The target is a HIT domain-containing protein from Actinomycetes, possibly a single domain of it.

Target sequence: MYTLVNPPVGLIANLPSPRHTRYKSEVGTSTCAICAKHRGTGPLVSPRIFEDDFVVVTHRPPPPHGRSVPGYVFVETRRHVSGLPSLSEPEALAIARAVWRVSRVLDSELTPEFVFSAIAGRSVPHFHQHVFVRPFGAPSSVSWNDVDSWDEAPRLDEAELALLCRRISLGFEPGQ

Starting binder: NKKEKEAKQDEAIRIYTRLEILLSAIRSEIKKNGPGSKTSKELKKLAKIIEKMAKAAKKIAQQ

All structures and outcomes here were computed by a prediction model, with nothing measured in the lab.

## Trial 1: positions 13 and 31

I to V at position 13, with K to E at position 31, ranked far worse than the starting design, the initial reference. Both sit on the binder's first helix, where I13 had rested against target E160, L163 and L164, and K31 had formed a salt bridge with target E152. The variant could not be placed reliably. A smaller hydrophobic group and a reversed charge were both plausible causes.

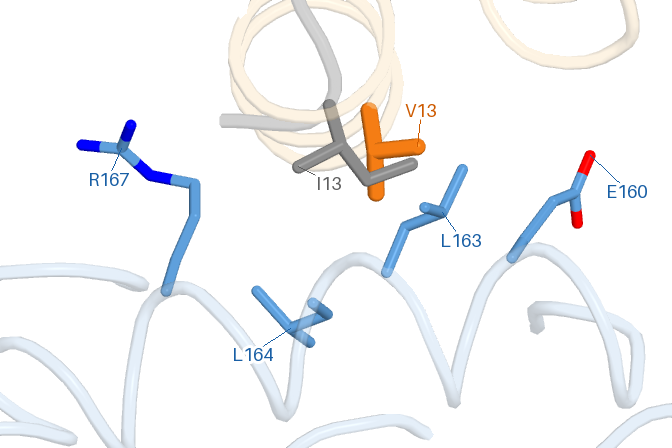
I to V at position 13 near target E160, L163, L164 and R167, with the old side chain gray, the new one orange and target residues blue. In every panel, a dashed line is a polar contact in that particular model; the text goes by what most predictions agree on, which may be fewer bonds.

## Trial 2: position 18

R to D at position 18 was strongly disfavored by the calculation. Binder R18 had hydrogen-bonded to the backbone of target S108 and E109. Aspartate is much shorter and cannot donate such bonds, which probably explains why no dependable binding mode emerged.

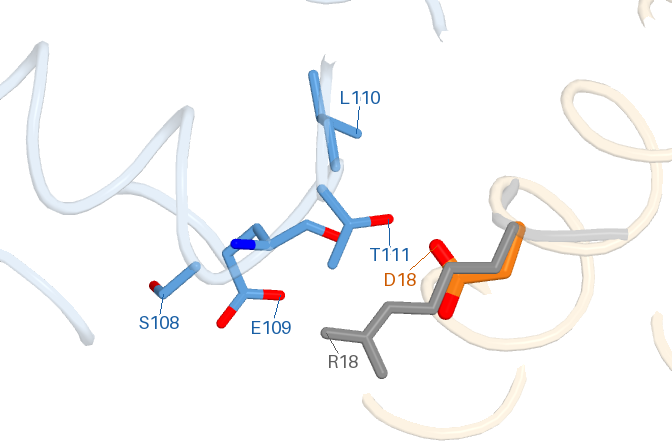
R to D at position 18, laid onto the earlier design's pose, with target S108, E109, L110 and T111.

## Trial 3: positions 9 and 16

With Q to M at position 9 and Y to K at position 16, predicted affinity decreased sharply. Binder Q9 had hydrogen-bonded to target R166, while Y16 lay against target L156 and E160 and hydrogen-bonded to the latter. The variant's placement was uncertain, and the loss of the amide could not be separated from that of the ring.

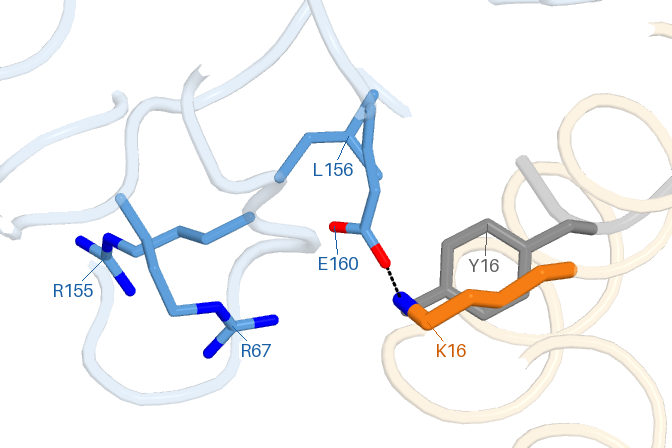
Y to K at position 16, with target R67, R155, L156 and E160.

## Trial 4: positions 16 and 21

Y to A at position 16 and I to Q at position 21 together ranked worse, leaving the complex poorly defined. Alanine removed the ring that had covered target L156, and glutamine put a polar group where I21 had met target L110 and P154. Either could have weakened the hydrophobic contact.

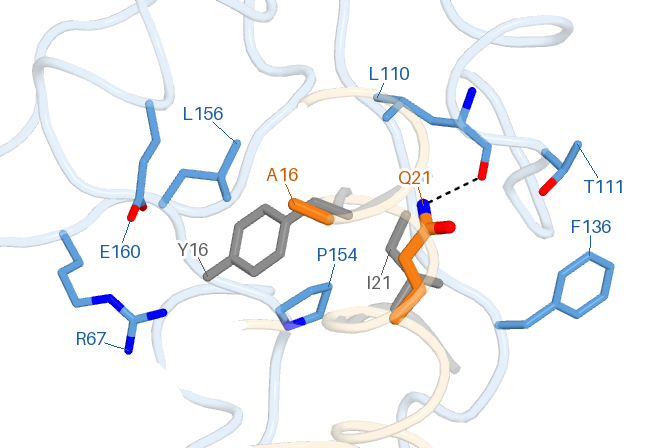
Y to A at position 16 and I to Q at position 21, with target residues including L110, P154, L156 and E160.

## Trial 5: position 31

K to R at position 31 made the binder less likely to bind, by the model. Arginine kept the salt bridge to target E152 and added close contact with it, while binder T17 lost touch with target P70. The local contacts did not explain the decline.

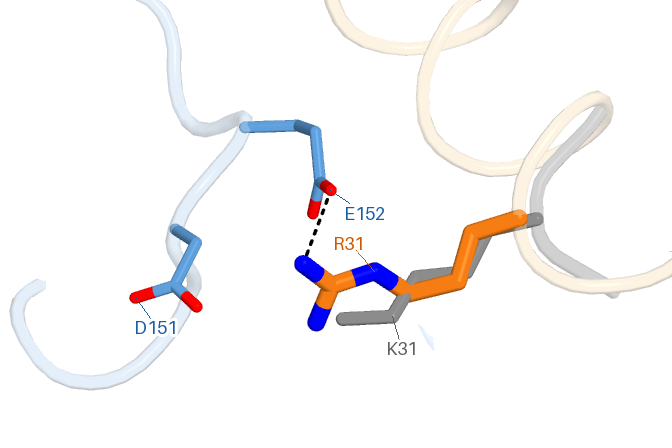
K to R at position 31, with target D151 and E152.

## Trial 6: positions 6 and 13

E to M at position 6, combined with I to E at position 13, was expected to reduce affinity. M6 only grazed target R166, which E6 had leaned on. E13 gained a salt bridge to target R167 and kept L163, but gave up E160 and L164. Binder Q9, Y16 and T17 also lost contacts with target R166, L156 and P70, respectively. One new ion pair apparently did not make up for the wider loss.

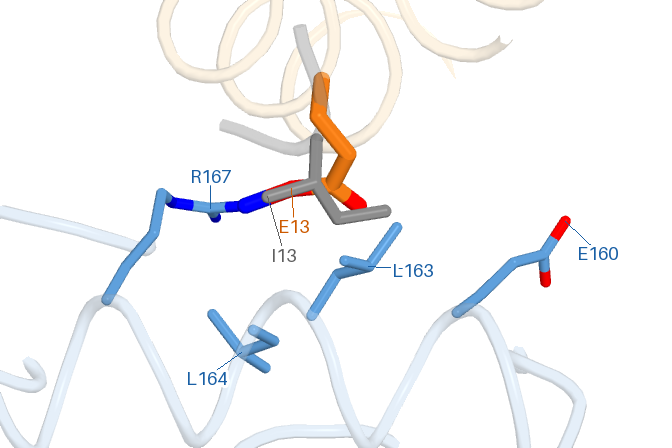
I to E at position 13, with target E160, L163, L164 and R167.

## Trial 7: positions 17 and 28

T to F at position 17 and S to V at position 28 ranked far worse, with no trustworthy arrangement of the chains. Binder T17 had touched target P70, and S28 had hydrogen-bonded to target W150. The ring may have been too bulky, and valine had no hydroxyl to offer, but neither effect was isolated.

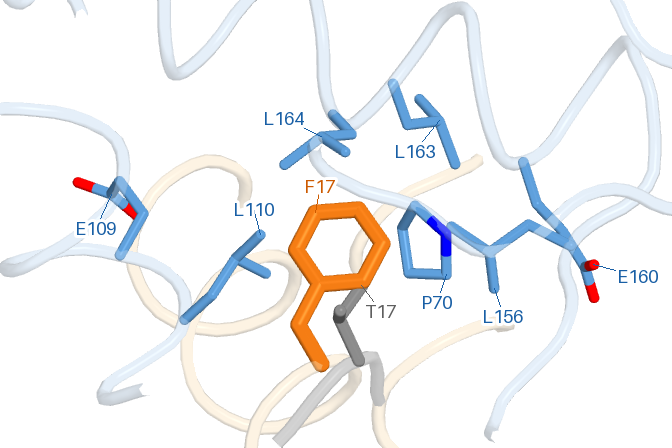
T to F at position 17, with target residues including P70, E109, L110 and L156.

## Trial 8: position 27

Predicted affinity decreased steeply with R to F at position 27, and the binder's position became uncertain. R27 had lain along target E152. Although they had formed no salt bridge, a flexible, positive side chain presumably suited that acidic neighbor better than a neutral ring.

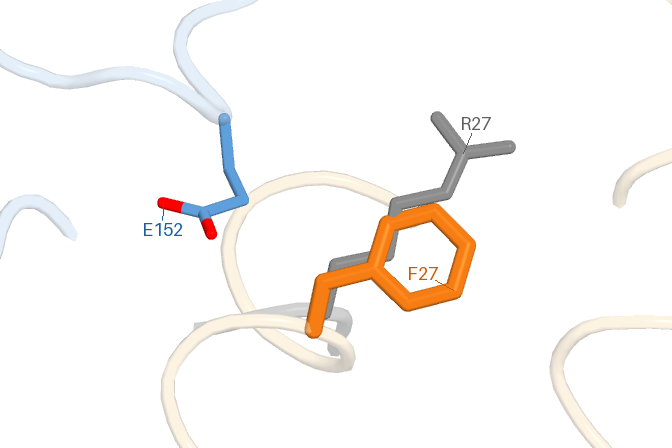
R to F at position 27, with target E152.

## Trial 9: positions 6 and 27

E to A at position 6, paired with R to M at position 27, was heavily disfavored by the calculation and gave no credible complex. The substitutions removed a negative charge beside target R166 and a positive one beside target E152. Methionine kept the flexibility at 27, hinting that charge mattered there, though A6 could have been responsible.

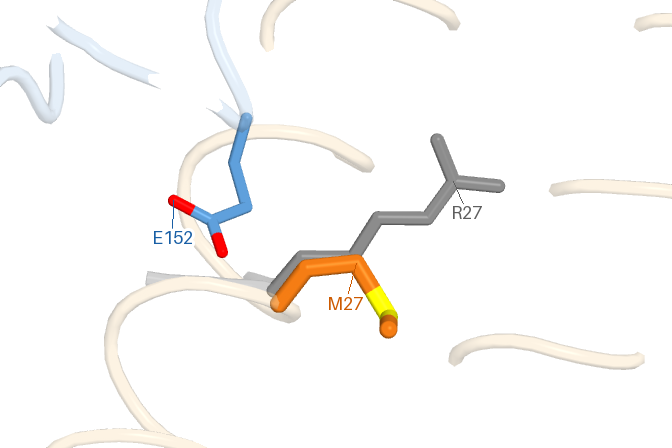
R to M at position 27, with target E152.

## Trial 10: position 9

Q to T at position 9 ranked worse, and the model could not settle on a binding mode. Threonine is polar but short and branched, so it may have been unable to reach target R166 as glutamine had.

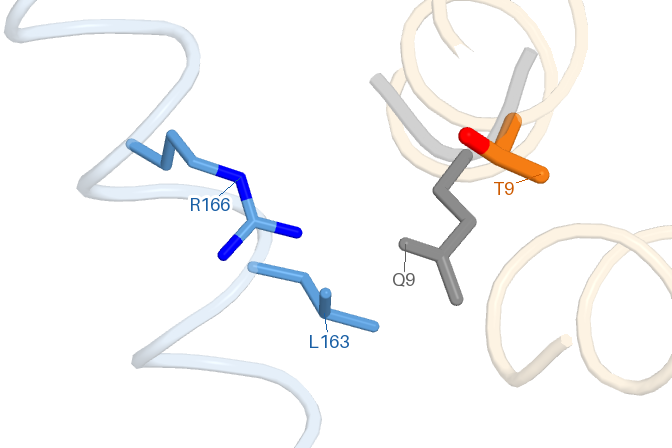
Q to T at position 9, with target L163 and R166.

## Trial 11: positions 16 and 62

Y to Q at position 16 and Q to E at position 62 left the binder less likely to bind, by the model, and without a reliable placement. Glutamine lacked the broad face that Y16 had presented to target L156. On the binder's second helix, Q62 had just brushed target E160, so glutamate there risked repulsion. Every replacement of Y16 had now fared worse, though always alongside another substitution.

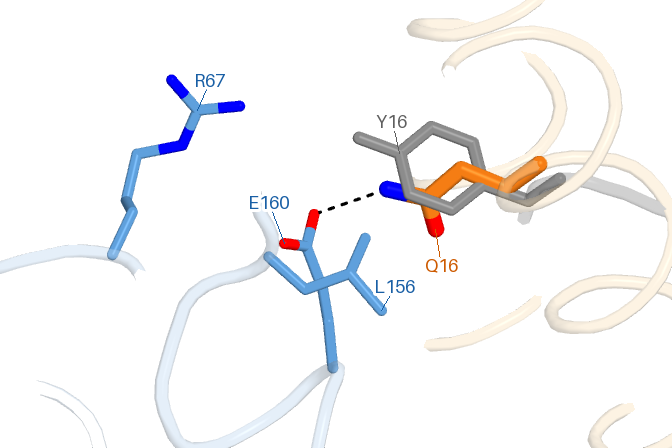
Y to Q at position 16, with target R67, L156 and E160.

## Trial 12: position 28

S to L at position 28 was expected to reduce affinity greatly, and the predicted complex was unreliable. This time the position was changed alone. Losing the hydrogen bond to target W150, adding bulk, or both, probably accounted for the result.

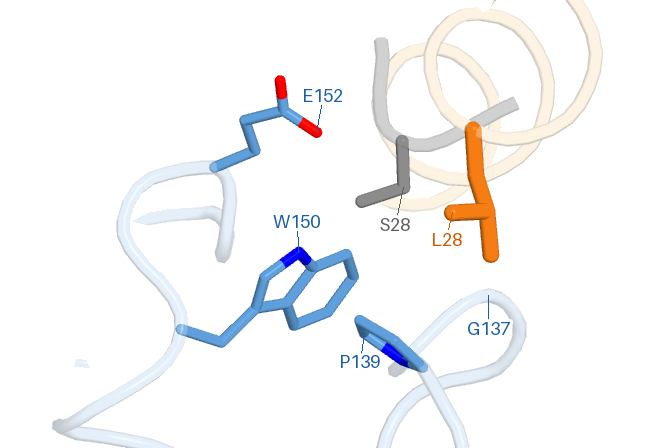
S to L at position 28, with target G137, P139, W150 and E152.

## Trial 13: positions 24 and 61

S to G at position 24, with A to V at position 61, ranked better and became the reference. Binder S24 had contacted target W150, A153 and P154 and hydrogen-bonded to the E152 backbone, whereas glycine only skimmed W150 and E152. V61, on the second helix, settled against target L163, which alanine had hardly reached.

Elsewhere, binder E6 gained a salt bridge with target R166, and D10 gained contact and a backbone hydrogen bond with target R167, while Y16 lost its hydrogen bond to target E160. The helix may have reseated slightly, but neither substitution could be credited alone.

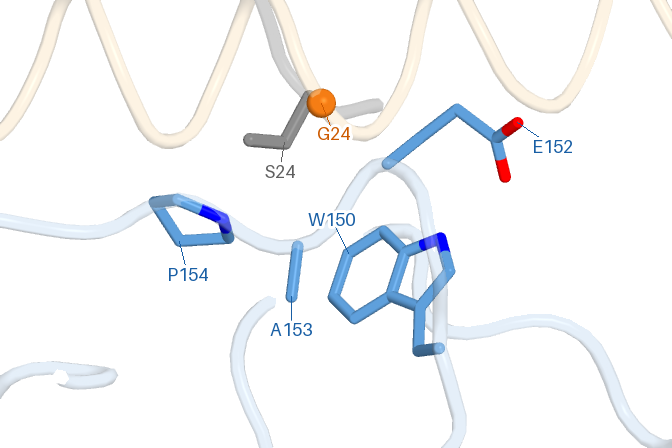
S to G at position 24, with target W150, E152, A153 and P154.

## Trial 14: position 25

A to V at position 25 was disfavored by the calculation. Binder A25 had sat at the fringe of target F136, G137 and W150, and valine made firmer contact with the first two. That added contact did not explain the decline, although a branched side chain is less suited to a helix than alanine.

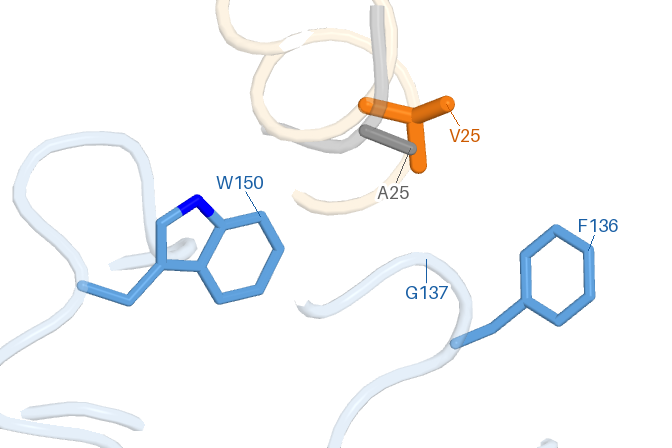
A to V at position 25, with target F136, G137 and W150.

## Trial 15: positions 13 and 61

Predicted affinity decreased with I to V at position 13 and V to F at position 61. V13 kept target L163 and L164 but no longer reached E160 or R167, while F61 spread over target E160 as well as L163. Binder Y16 regained its hydrogen bond to target E160, and D10 lost its hold on target R167. The larger ring apparently could not compensate, or was itself a poor fit.

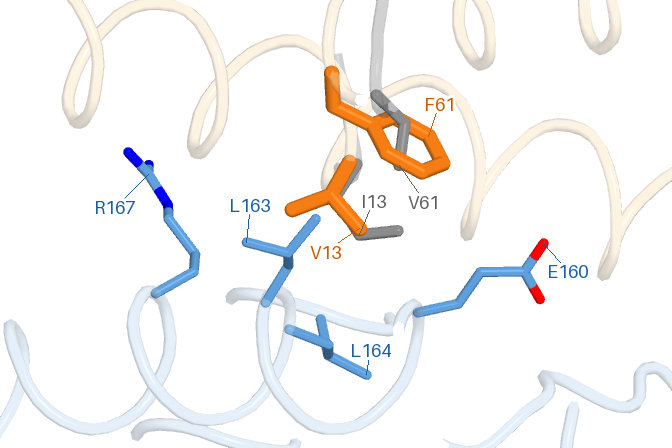
I to V at position 13 and V to F at position 61, with target E160, L163, L164 and R167.

## Trial 16: position 10

D to L at position 10 was expected to enhance affinity, and it was carried into the reference. The salt bridge to target R166 disappeared, but leucine nestled against target L163, R166 and R167 and kept the backbone hydrogen bond to R167. Binder Q9 also came to rest on target L163. Arginine has a long aliphatic stem, so this charged-looking patch probably offered useful hydrophobic surface.

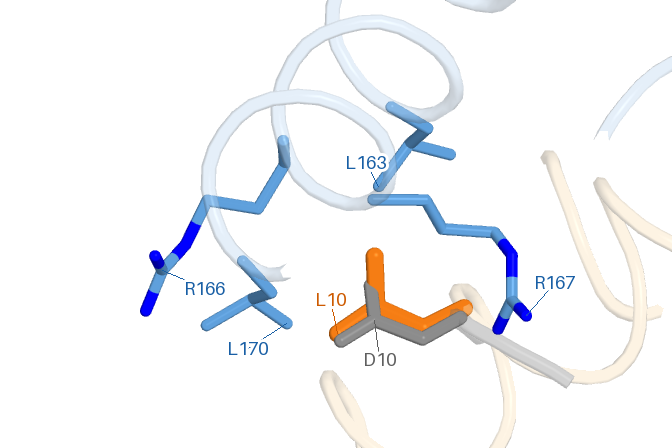
D to L at position 10, with target L163, R166, R167 and L170.

## Trial 17: positions 20 and 62

E to L at position 20 and Q to H at position 62 were favored by the calculation, and both were kept. Position 20 traded a salt bridge with target R67 for nonpolar contact with target P154. Q62 had made no stable contact, whereas H62 lay against target E160 and hydrogen-bonded to it. Binder I13 extended its contacts to target L156, and K58 lost its salt bridge to target E160. Either substitution could have supplied the gain.

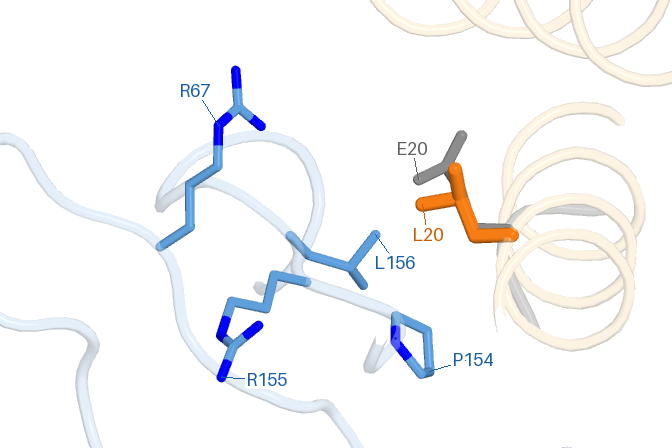
E to L at position 20, with target R67, P154, R155 and L156.

## Trial 18: positions 21 and 28

I to F at position 21, with S to A at position 28, ranked worse than the reference. I21 had touched only target P154, and phenylalanine added P70, L110, V133 and P135. A28 met target G137 but lost serine's contact with P139 and its hydrogen bond to W150. That loss may have outweighed the ring's contacts, in keeping with the other replacements of S28, though F21 was never tried alone.

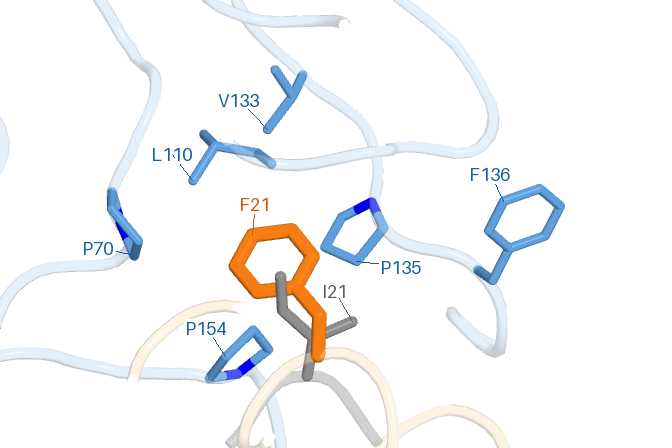
I to F at position 21, with target P70, L110, V133, P135, F136 and P154.

## What the predictions favor

The best design came from trial 17 and carried L10, L20, G24, V61 and H62. It ranked far better than the start, with a confidently predicted interface.

Final binder: NKKEKEAKQLEAIRIYTRLLILLGAIRSEIKKNGPGSKTSKELKKLAKIIEKMAKAAKKIVHQ

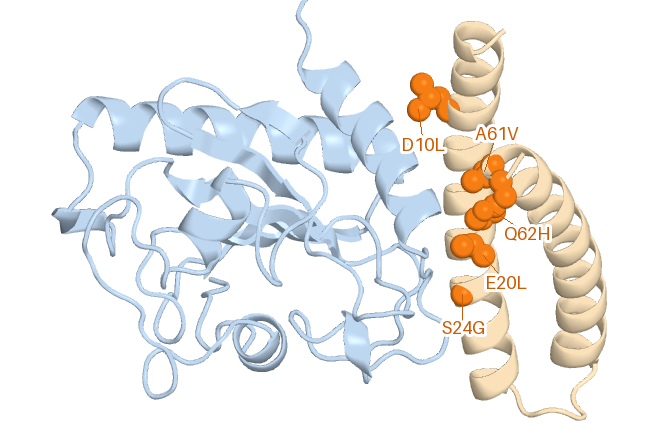
The final complex, with the target pale blue, the binder pale orange and side chains that differ from the start as orange spheres.

The predictions favored a hydrophobic stripe along the binder's first helix: L10, I13 and Y16 over target L156, L163, L164 and the neighboring charged side chains, then L20 and I21 on target P154. Leucine at 10 was the only gain traced to a single substitution. G24 and V61 were favored as a pair, as were L20 and H62, with the histidine hydrogen-bonding to target E160.

Around that stripe, the model preferred a long hydrogen-bond donor, R18, at the backbone of target S108 and E109, and a small hydroxyl, S28, at target W150. R27 and K31 suited target E152, while binder E6 and E11 paired with target R166 and R167. Glutamine was preferred to threonine at 9.

The changes to avoid, by these predictions, were aspartate at 18, nonpolar residues at 27 or 28, valine at 25, and even arginine at 31. Shrinking or charging I13 and replacing Y16 also looked unfavorable, though only paired substitutions tested them. Extra contacts alone did not ensure a better rank, and a salt bridge could be worth trading for a well-placed leucine.